# Side-chain recognition between a minibinder and a pyrophosphohydrolase domain-containing protein

The target was a dATP/dGTP pyrophosphohydrolase domain-containing protein from Enterobacteriaceae, represented by this sequence: MASLEREQIRHEHAKWSDSTFGCVGPIGPLKHLSKEALEAAAEPDDLSEWADMQFLLWDAQRRAGISDAEITAAMENKLKINMERQWPEPKDGEPRLHIKEHGNSPVTPDGWISCSERMPNTKTAVLVAVEFDRKGDWRMKWATYIPGHPDANDGWIIPGASWKPSHWMPLPEPPQGVNDAAS

The starting design was a 93-residue helical minibinder: SEAMKMLNIWMLLNEAGDDETAEKVEEKYISWVLKQQNASSEESRKELRKEIVKDLEELKKLAEKRMKKSDKKELYEKVLKLFDQVIEETKSL

This is the structural model for those sequences.
Amino acid sequence: MASLEREQIRHEHAKWSDSTFGCVGPIGPLKHLSKEALEAAAEPDDLSEWADMQFLLWDAQRRAGISDAEITAAMENKLKINMERQWPEPKDGEPRLHIKEHGNSPVTPDGWISCSERMPNTKTAVLVAVEFDRKGDWRMKWATYIPGHPDANDGWIIPGASWKPSHWMPLPEPPQGVNDAAS
Amino acid sequence: SEAMKMLNIWMLLNEAGDDETAEKVEEKYISWVLKQQNASSEESRKELRKEIVKDLEELKKLAEKRMKKSDKKELYEKVLKLFDQVIEETKSL
Repeated sequence: MASLEREQIRHEHAKWSDSTFGCVGPIGPLKHLSKEALEAAAEPDDLSEWADMQFLLWDAQRRAGISDAEITAAMENKLKINMERQWPEPKDGEPRLHIKEHGNSPVTPDGWISCSERMPNTKTAVLVAVEFDRKGDWRMKWATYIPGHPDANDGWIIPGASWKPSHWMPLPEPPQGVNDAAS
Repeated sequence: SEAMKMLNIWMLLNEAGDDETAEKVEEKYISWVLKQQNASSEESRKELRKEIVKDLEELKKLAEKRMKKSDKKELYEKVLKLFDQVIEETKSL
């Protein structure tokens, strides 16, 4: 009974959305969902905010042409990935432990070089990193620094990403003393 | 080098249009690099190598599964060969 009612509401919303907004893509609902998520974060007890997010997500998925079977398969894959990923343990009631400033440089993992200090050699594959808006949300990718390349963003080519790195590190060197003809 | 073989795997998967598997390969590789920076003892390095082999075998099985549904089987055959090379090189350390 509850799942049937939910699907009826979803269908009625889709008809209303089509009649109100016409044949548009998923981008508008997705941008609206971003705004609504911030409103819900300010008022997490307000069920109307949660309902608005659900409607927007349903509408964006439908307008993107994504079936429930397709999103279910994608969700199963992402769940497995997330379960294998390491997450910081939350520390309720304790301050977060930060790397202490012992006269050291700003916090980065050992071996990471600030782009403000030194850039890598051009046309060399490296790992890059940047911290997104949330503290501890570091994004890392393979990248190449090729300033002047027509596809570069501020000199960087980062397949699958458009953000600007703050740090880089060289790829690990091969083991010493082995003639690696595959290199 | 092992780093170049992993990068080649990633490039071949992207060429095959398998962005999802390529992203998982990239994510695992970066995770291994970060863990290697923190491995201070021979025992922890040995345990990390065992973890890497297990991860490589899982990624290889995923690539085999994706190859069955793909029209780019030649690219996946190169990927599988590179996985086998990296697995053997890691085990020999």

The site combined target strands bearing L127, M140, K141, W142 and M169 with loops bearing P159 and a proline-rich stretch beginning at P172. In the starting complex, binder residues M6, L7 and W10 of helix 1 and E26 and Y29 of helix 2 gathered around target W142. Farther along helix 2, I30, V33 and L34 covered a largely nonpolar patch.

All structures and outcomes here were computed rather than measured, so a prediction, not an assay, decided each ranking. Each variant was made from, and compared with, the best design up to that point, called the template.

## 1. E26D and Y29T

Two substitutions, E26D and Y29T, shortened side chains on binder helix 2. E26 had lain against target K141 and W142, forming a salt bridge with the lysine and a hydrogen bond to the tryptophan's backbone. Y29 had also touched W142.

Per the model, binding moved downward relative to the template, which was retained. The variant could not be placed reliably on the target. Shorter reach at position 26, lost aromatic surface at position 29, or both could have been responsible.

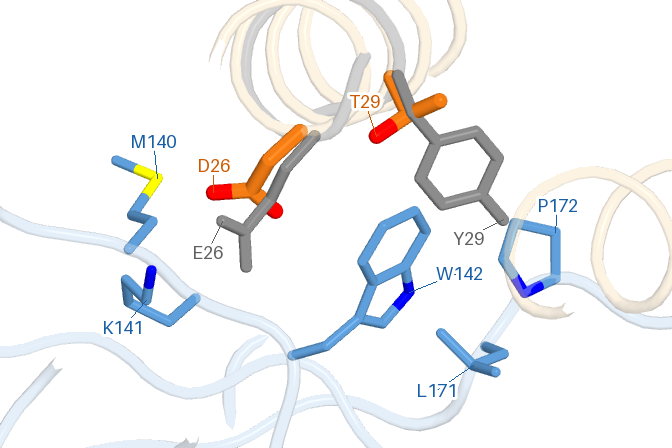
Binder substitutions E26D and Y29T, with old side chains in gray, new ones in orange, and target M140, K141, W142, L171 and P172 in blue. Only one of the repeated predictions is pictured each time, with dashes for its possible hydrogen bonds; the description keeps to bonds found in a majority of the models.

## 2. K28A and V33A

This variant placed two alanines on binder helix 2, K28A and V33A. K28 had made no consistent contact, whereas V33 had rested against target L127, M169 and P172.

Its predicted binding trailed that of the template, and it was set aside. No dependable binding geometry emerged. Loss of the valine's nonpolar contacts seemed the likelier cause, although neither substitution was examined alone.

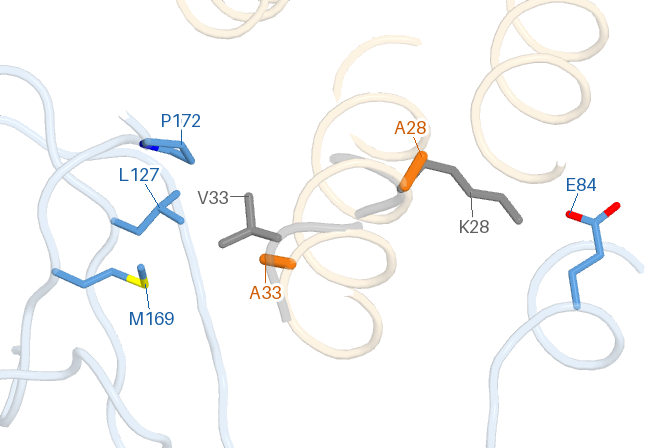
Binder substitutions K28A and V33A, with target E84, L127, M169 and P172.

## 3. Y29W

Y29W exchanged the helix 2 tyrosine beside target W142 for a larger aromatic residue.

In this model, the substitution appeared to leave the binder worse at binding, and tyrosine was kept. The variant's position on the target was uncertain. Aromatic character alone was apparently insufficient: the indole may have been too bulky, or the tyrosine hydroxyl may have mattered.

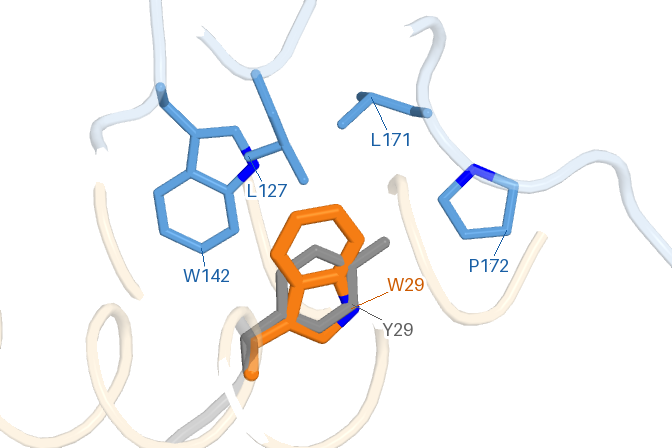
Binder substitution Y29W, with target L127, W142, L171 and P172.

## 4. E58D

E58D shortened an acidic side chain on binder helix 3 that had no persistent contact with the target.

The computed verdict was neutral, and the template stood. Although the binder shifted on the site, D58 likewise found no lasting partner. Keeping the same charge at a position outside the contact surface probably changed little.

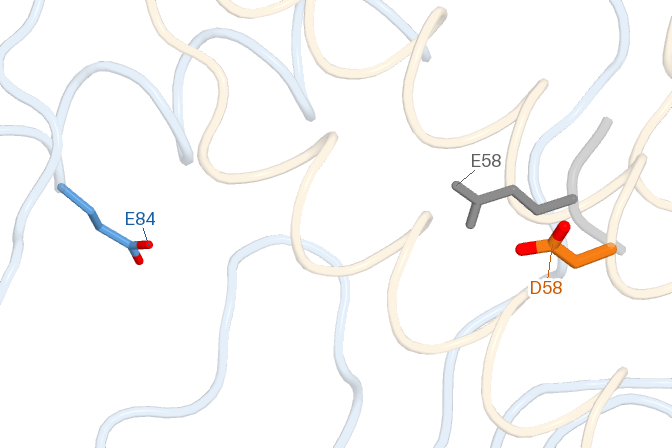
Binder substitution E58D, with target E84.

## 5. I30K

I30K put a lysine on binder helix 2, where isoleucine had contacted target L127, M140 and K141.

The mutant was expected to bind less avidly than the template and was not carried forward. Its contacts could not be assigned with confidence. Plausibly, the new charge was costly to bury against leucine and methionine, and was also repelled by target K141.

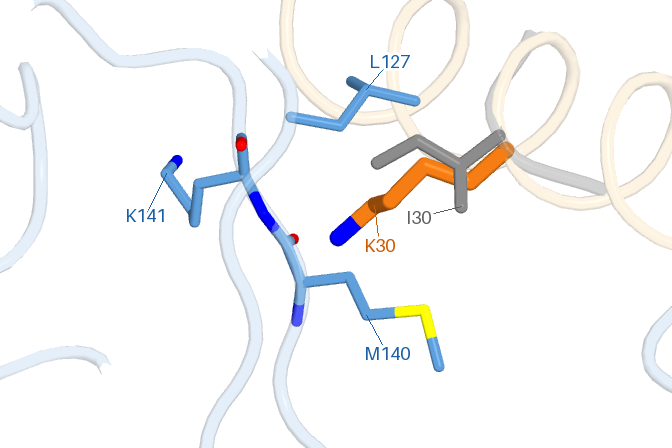
Binder substitution I30K, with target L127, M140 and K141.

## 6. E2I

At the start of binder helix 1, E2I replaced a glutamate that had lacked a regular partner on the target.

Modelled binding moved upward, and the variant became the template. The binder settled into a shifted position, with I2 against target P174 and its backbone hydrogen-bonded to target E173. Binder S1 and the backbone of A3 also gained hydrogen bonds to E173, and Y29 gained one to the backbone of target P172, while I30 lost contact with target K141. A nonpolar side chain probably suited the proline ring, and removing a negative charge near E173 may have eased the approach.

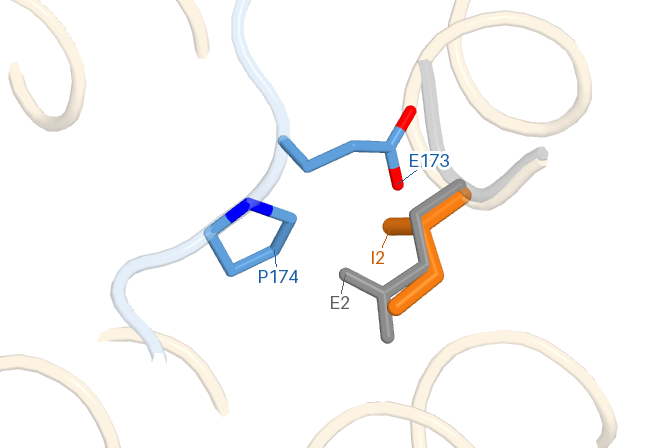
Binder substitution E2I, with target E173 and P174.

## 7. W10F

W10F reduced the size of a helix 1 aromatic residue that had touched target W142 and P159.

Predicted binding surpassed that of the template, and W10F was carried forward. The phenylalanine met the same partners, so the contacts alone did not explain the gain. Its smaller ring may have fitted more comfortably between them.

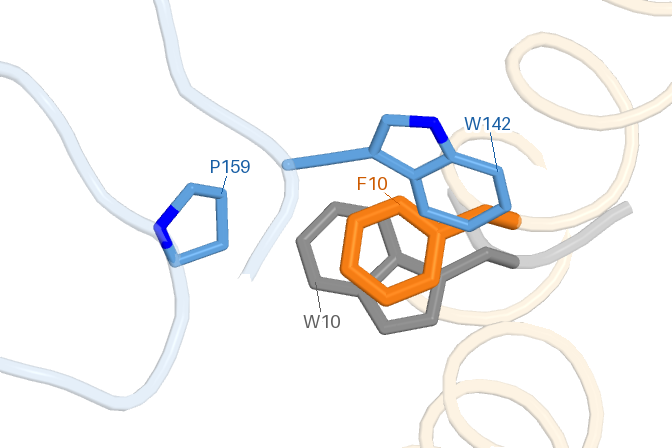
Binder substitution W10F, with target W142 and P159.

## 8. V25L

V25L lengthened a side chain on binder helix 2 that had only grazed target W142.

In the model, this left the binder better at binding, and the variant became the template. L25 now lay against W142. The added carbon apparently supplied the reach needed to cover more of the indole with nonpolar surface.

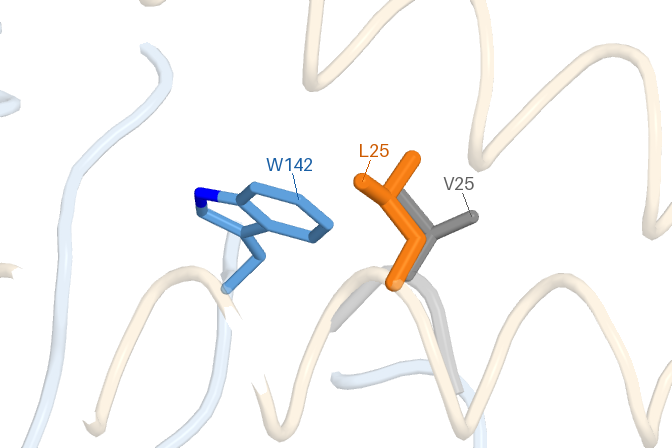
Binder substitution V25L, with target W142.

## 9. L25K

L25K exchanged that same leucine, in contact with target W142, for a long, positively charged residue.

The computed verdict was a large loss, and leucine stayed. K25 scarcely met W142, and a contact between binder E42 and target V178 disappeared. Lysine can interact favorably with aromatic rings, but here its preference for water probably prevailed. Length seemed useful only when the side chain was also hydrophobic.

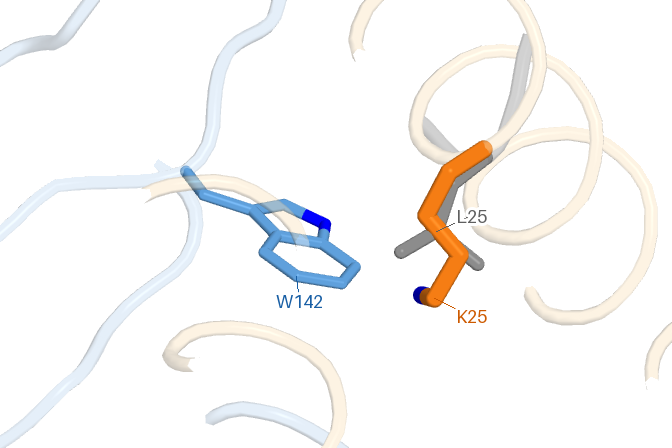
Binder substitution L25K, with target W142.

## 10. A3G

A3G removed a methyl group near the start of binder helix 1. The alanine had touched target L171 and formed a backbone hydrogen bond to target E173.

The mutant was predicted to bind far less avidly than the template and was dropped. G3 preserved the hydrogen bond but not the L171 contact. Elsewhere, binder Y29 gained contact with target P172, and binder E42 lost a hydrogen bond to the backbone of target V178. The missing methyl group and glycine's tendency to loosen helices may both have contributed.

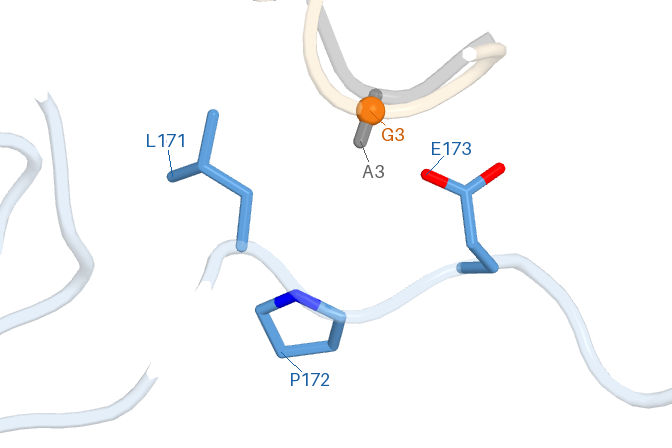
Binder substitution A3G, with target L171, P172 and E173.

## 11. F10L

F10L introduced an aliphatic side chain on binder helix 1, where phenylalanine had contacted target W142 and P159.

Per the model, binding moved sharply downward, so F10 remained. No reliable arrangement of the complex was obtained. Taken with W10F, the result suggested a requirement for shape as well as hydrophobicity: a flat ring suited the neighboring tryptophan and proline, and phenyl suited them better than indole.

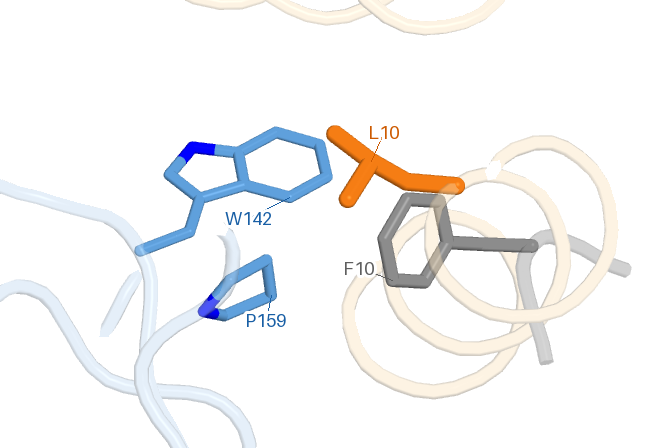
Binder substitution F10L, with target W142 and P159.

## 12. L7F and V33F

L7F and V33F added phenylalanines to binder helices 1 and 2, respectively. In the template, L7 had touched target W142, and V33 only target P172.

Computed binding exceeded that of the template, and both substitutions were adopted. F7 kept W142 and reached target A125, while F33 spanned target W112, L127, M169 and P172. Binder A3, M11 and Y29 gained packing contacts with target E173, P159 and P172, respectively, and binder L34 parted from target M140. The larger rings probably filled nonpolar space more completely, but their separate contributions were unresolved.

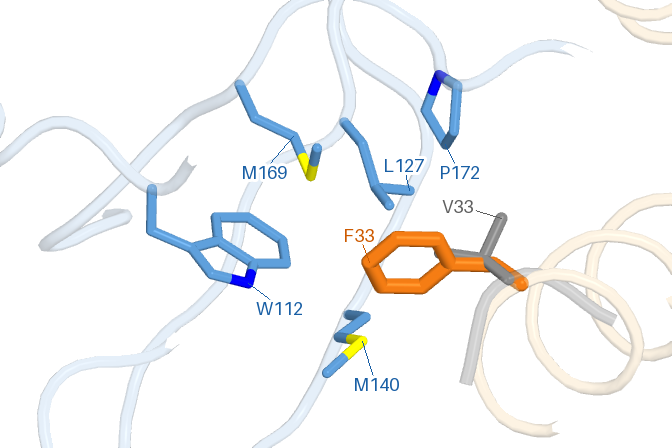
Binder substitution V33F, with target W112, L127, M140, M169 and P172.

## 13. L25F

L25F put an aromatic ring in place of the helix 2 leucine adjoining target W142.

In this model, the binder appeared no better or worse at binding, and the template kept leucine. F25 maintained the W142 contact, and binder I52 came against target P175. Position 25 seemed to need a hydrophobic group larger than valine, with no further benefit from aromaticity.

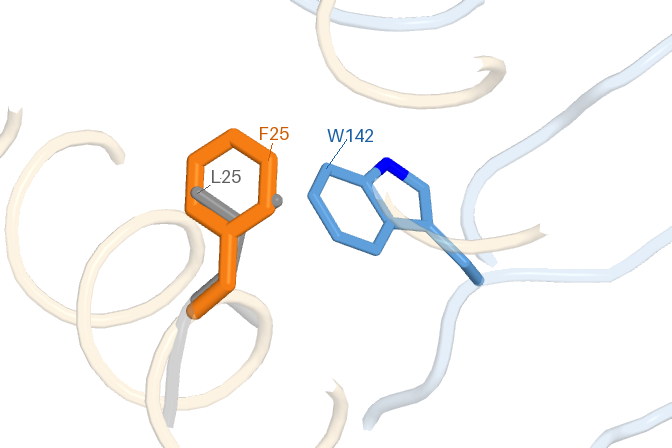
Binder substitution L25F, with target W142.

## 14. I2V

I2V trimmed the helix 1 isoleucine that had rested on target P174 and hydrogen-bonded through its backbone to target E173.

The predicted effect was neutral, and I2 was retained. Valine preserved both interactions, while binder L93 gained a hydrogen bond between its backbone and that of target G177. The smaller branched side chain apparently covered the proline adequately.

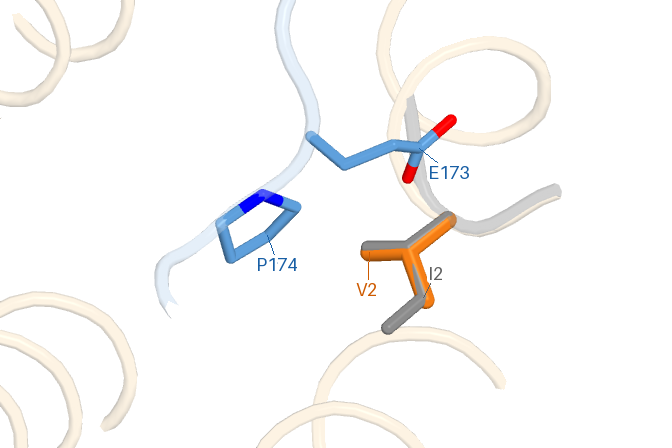
Binder substitution I2V, with target E173 and P174.

## 15. E26D

E26D was next made alone. The helix 2 glutamate had still contacted target K141 and W142, with a salt bridge to the former and a hydrogen bond to the backbone of the latter.

The mutant was expected to bind less avidly than the template, which kept glutamate. Yet D26 retained all these interactions. Binder E23 even gained a salt bridge to K141, and binder I30 and L34 reached target L127 and M140, respectively. The contacts therefore did not account for the decline, though the shorter side chain may have made the same bonds with poorer geometry.

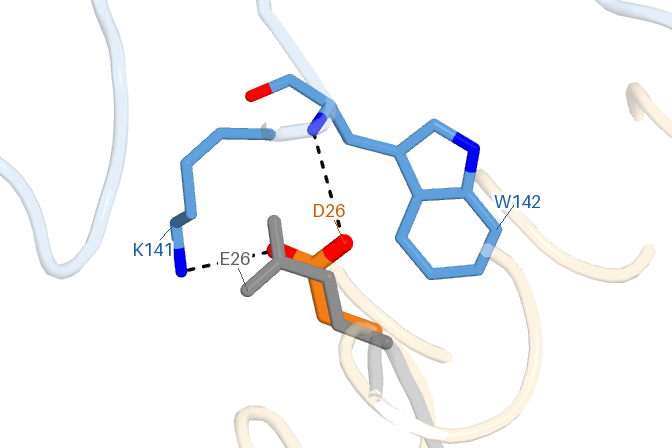
Binder substitution E26D, with target K141 and W142.

## 16. Q36M

Q36M replaced an amide on binder helix 2 with a thioether. The glutamine had hydrogen-bonded to the backbone of target E173 and touched target P175.

Modelled binding moved neither up nor down, and the template was unchanged. M36 stayed against P175 without the hydrogen bond. That bond may have offered little advantage over bonding to water, or nonpolar contact may have offset its loss.

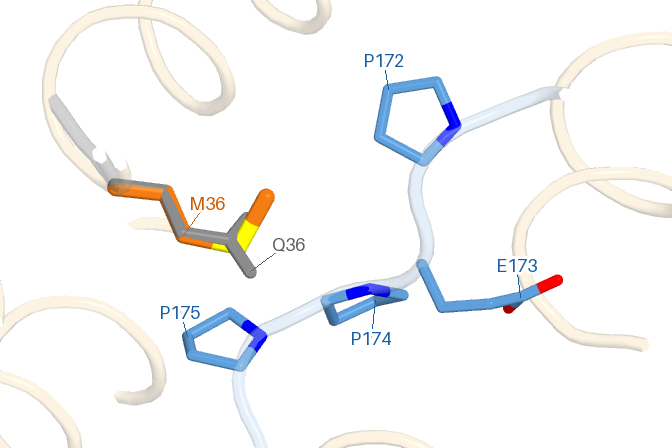
Binder substitution Q36M, with target P172, E173, P174 and P175.

## 17. M6F

M6F substituted a rigid ring for the flexible helix 1 methionine that had lain against target W142.

Predicted binding resembled that of the template, so methionine remained. F6 touched target P174 as well as W142. The position apparently accepted either hydrophobic residue, and the additional partner brought no clear advantage.

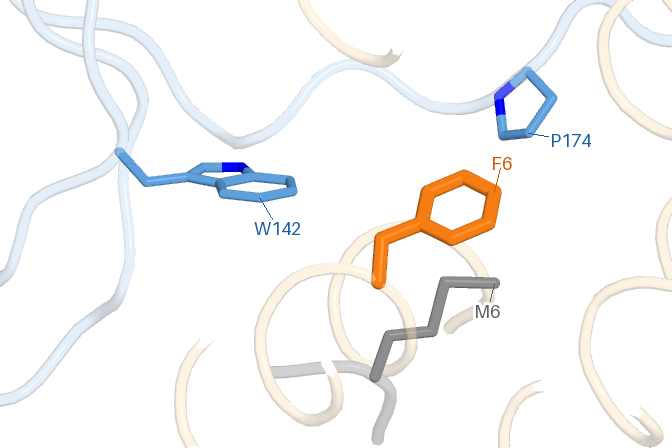
Binder substitution M6F, with target W142 and P174.

## 18. R45L and L48V

R45L and L48V altered two residues of binder helix 3, both of which had contacted target P175.

In the model, the pair left binding about where it was, and neither was adopted. L45 and V48 still met P175, and binder I52 gained contact with target P174. This region seemed to tolerate different sources of nonpolar surface, although opposing effects could have cancelled.

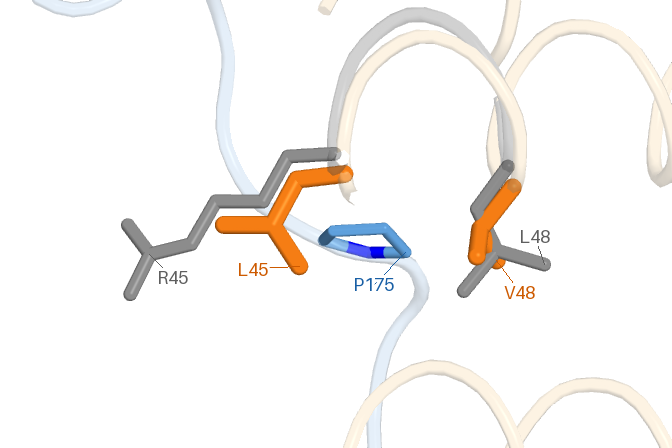
Binder substitutions R45L and L48V, with target P175.

## The resulting design and the target's preferences

The best design overall was variant 12, which carried E2I, L7F, W10F, V25L and V33F. It was predicted to bind far better than the starting design, and its interface was modelled with confidence.

Its sequence was: SIAMKMFNIFMLLNEAGDDETAEKLEEKYISWFLKQQNASSEESRKELRKEIVKDLEELKKLAEKRMKKSDKKELYEKVLKLFDQVIEETKSL

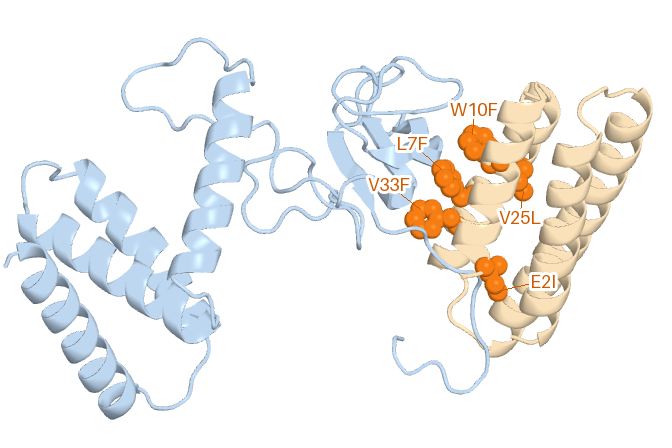
The whole final complex, with the target in pale blue, the binder in pale orange, and side chains that differ from the start as orange spheres.

The predictions favored a hydrophobic enclosure around target W142. On the binder, this meant phenylalanine at position 10, leucine or phenylalanine at 25, methionine or phenylalanine at 6, and tyrosine at 29. Beside them, glutamate was preferred to aspartate at 26, where it engaged target K141 and the backbone of W142. Phenylalanines at 7 and 33 were favored as a pair, with F33 covering the target patch of W112, L127, M169 and P172, and isoleucine suited position 30 beside target M140.

Along the target loop from L171 to P175, the predictions favored isoleucine or valine at binder position 2 and alanine at 3, with both backbones hydrogen-bonded to target E173. Binder positions 36, 45 and 48, around target P175, tolerated the substitutions tried.

The changes most strongly disfavored were glycine at 3, leucine at 10 and lysine at 25. The predictions also argued against lysine at 30, tryptophan at 29, and the paired truncations E26D with Y29T and K28A with V33A. Overall, they favored nonpolar side chains matched in size and shape to each position, with the glutamate at 26 left at full length.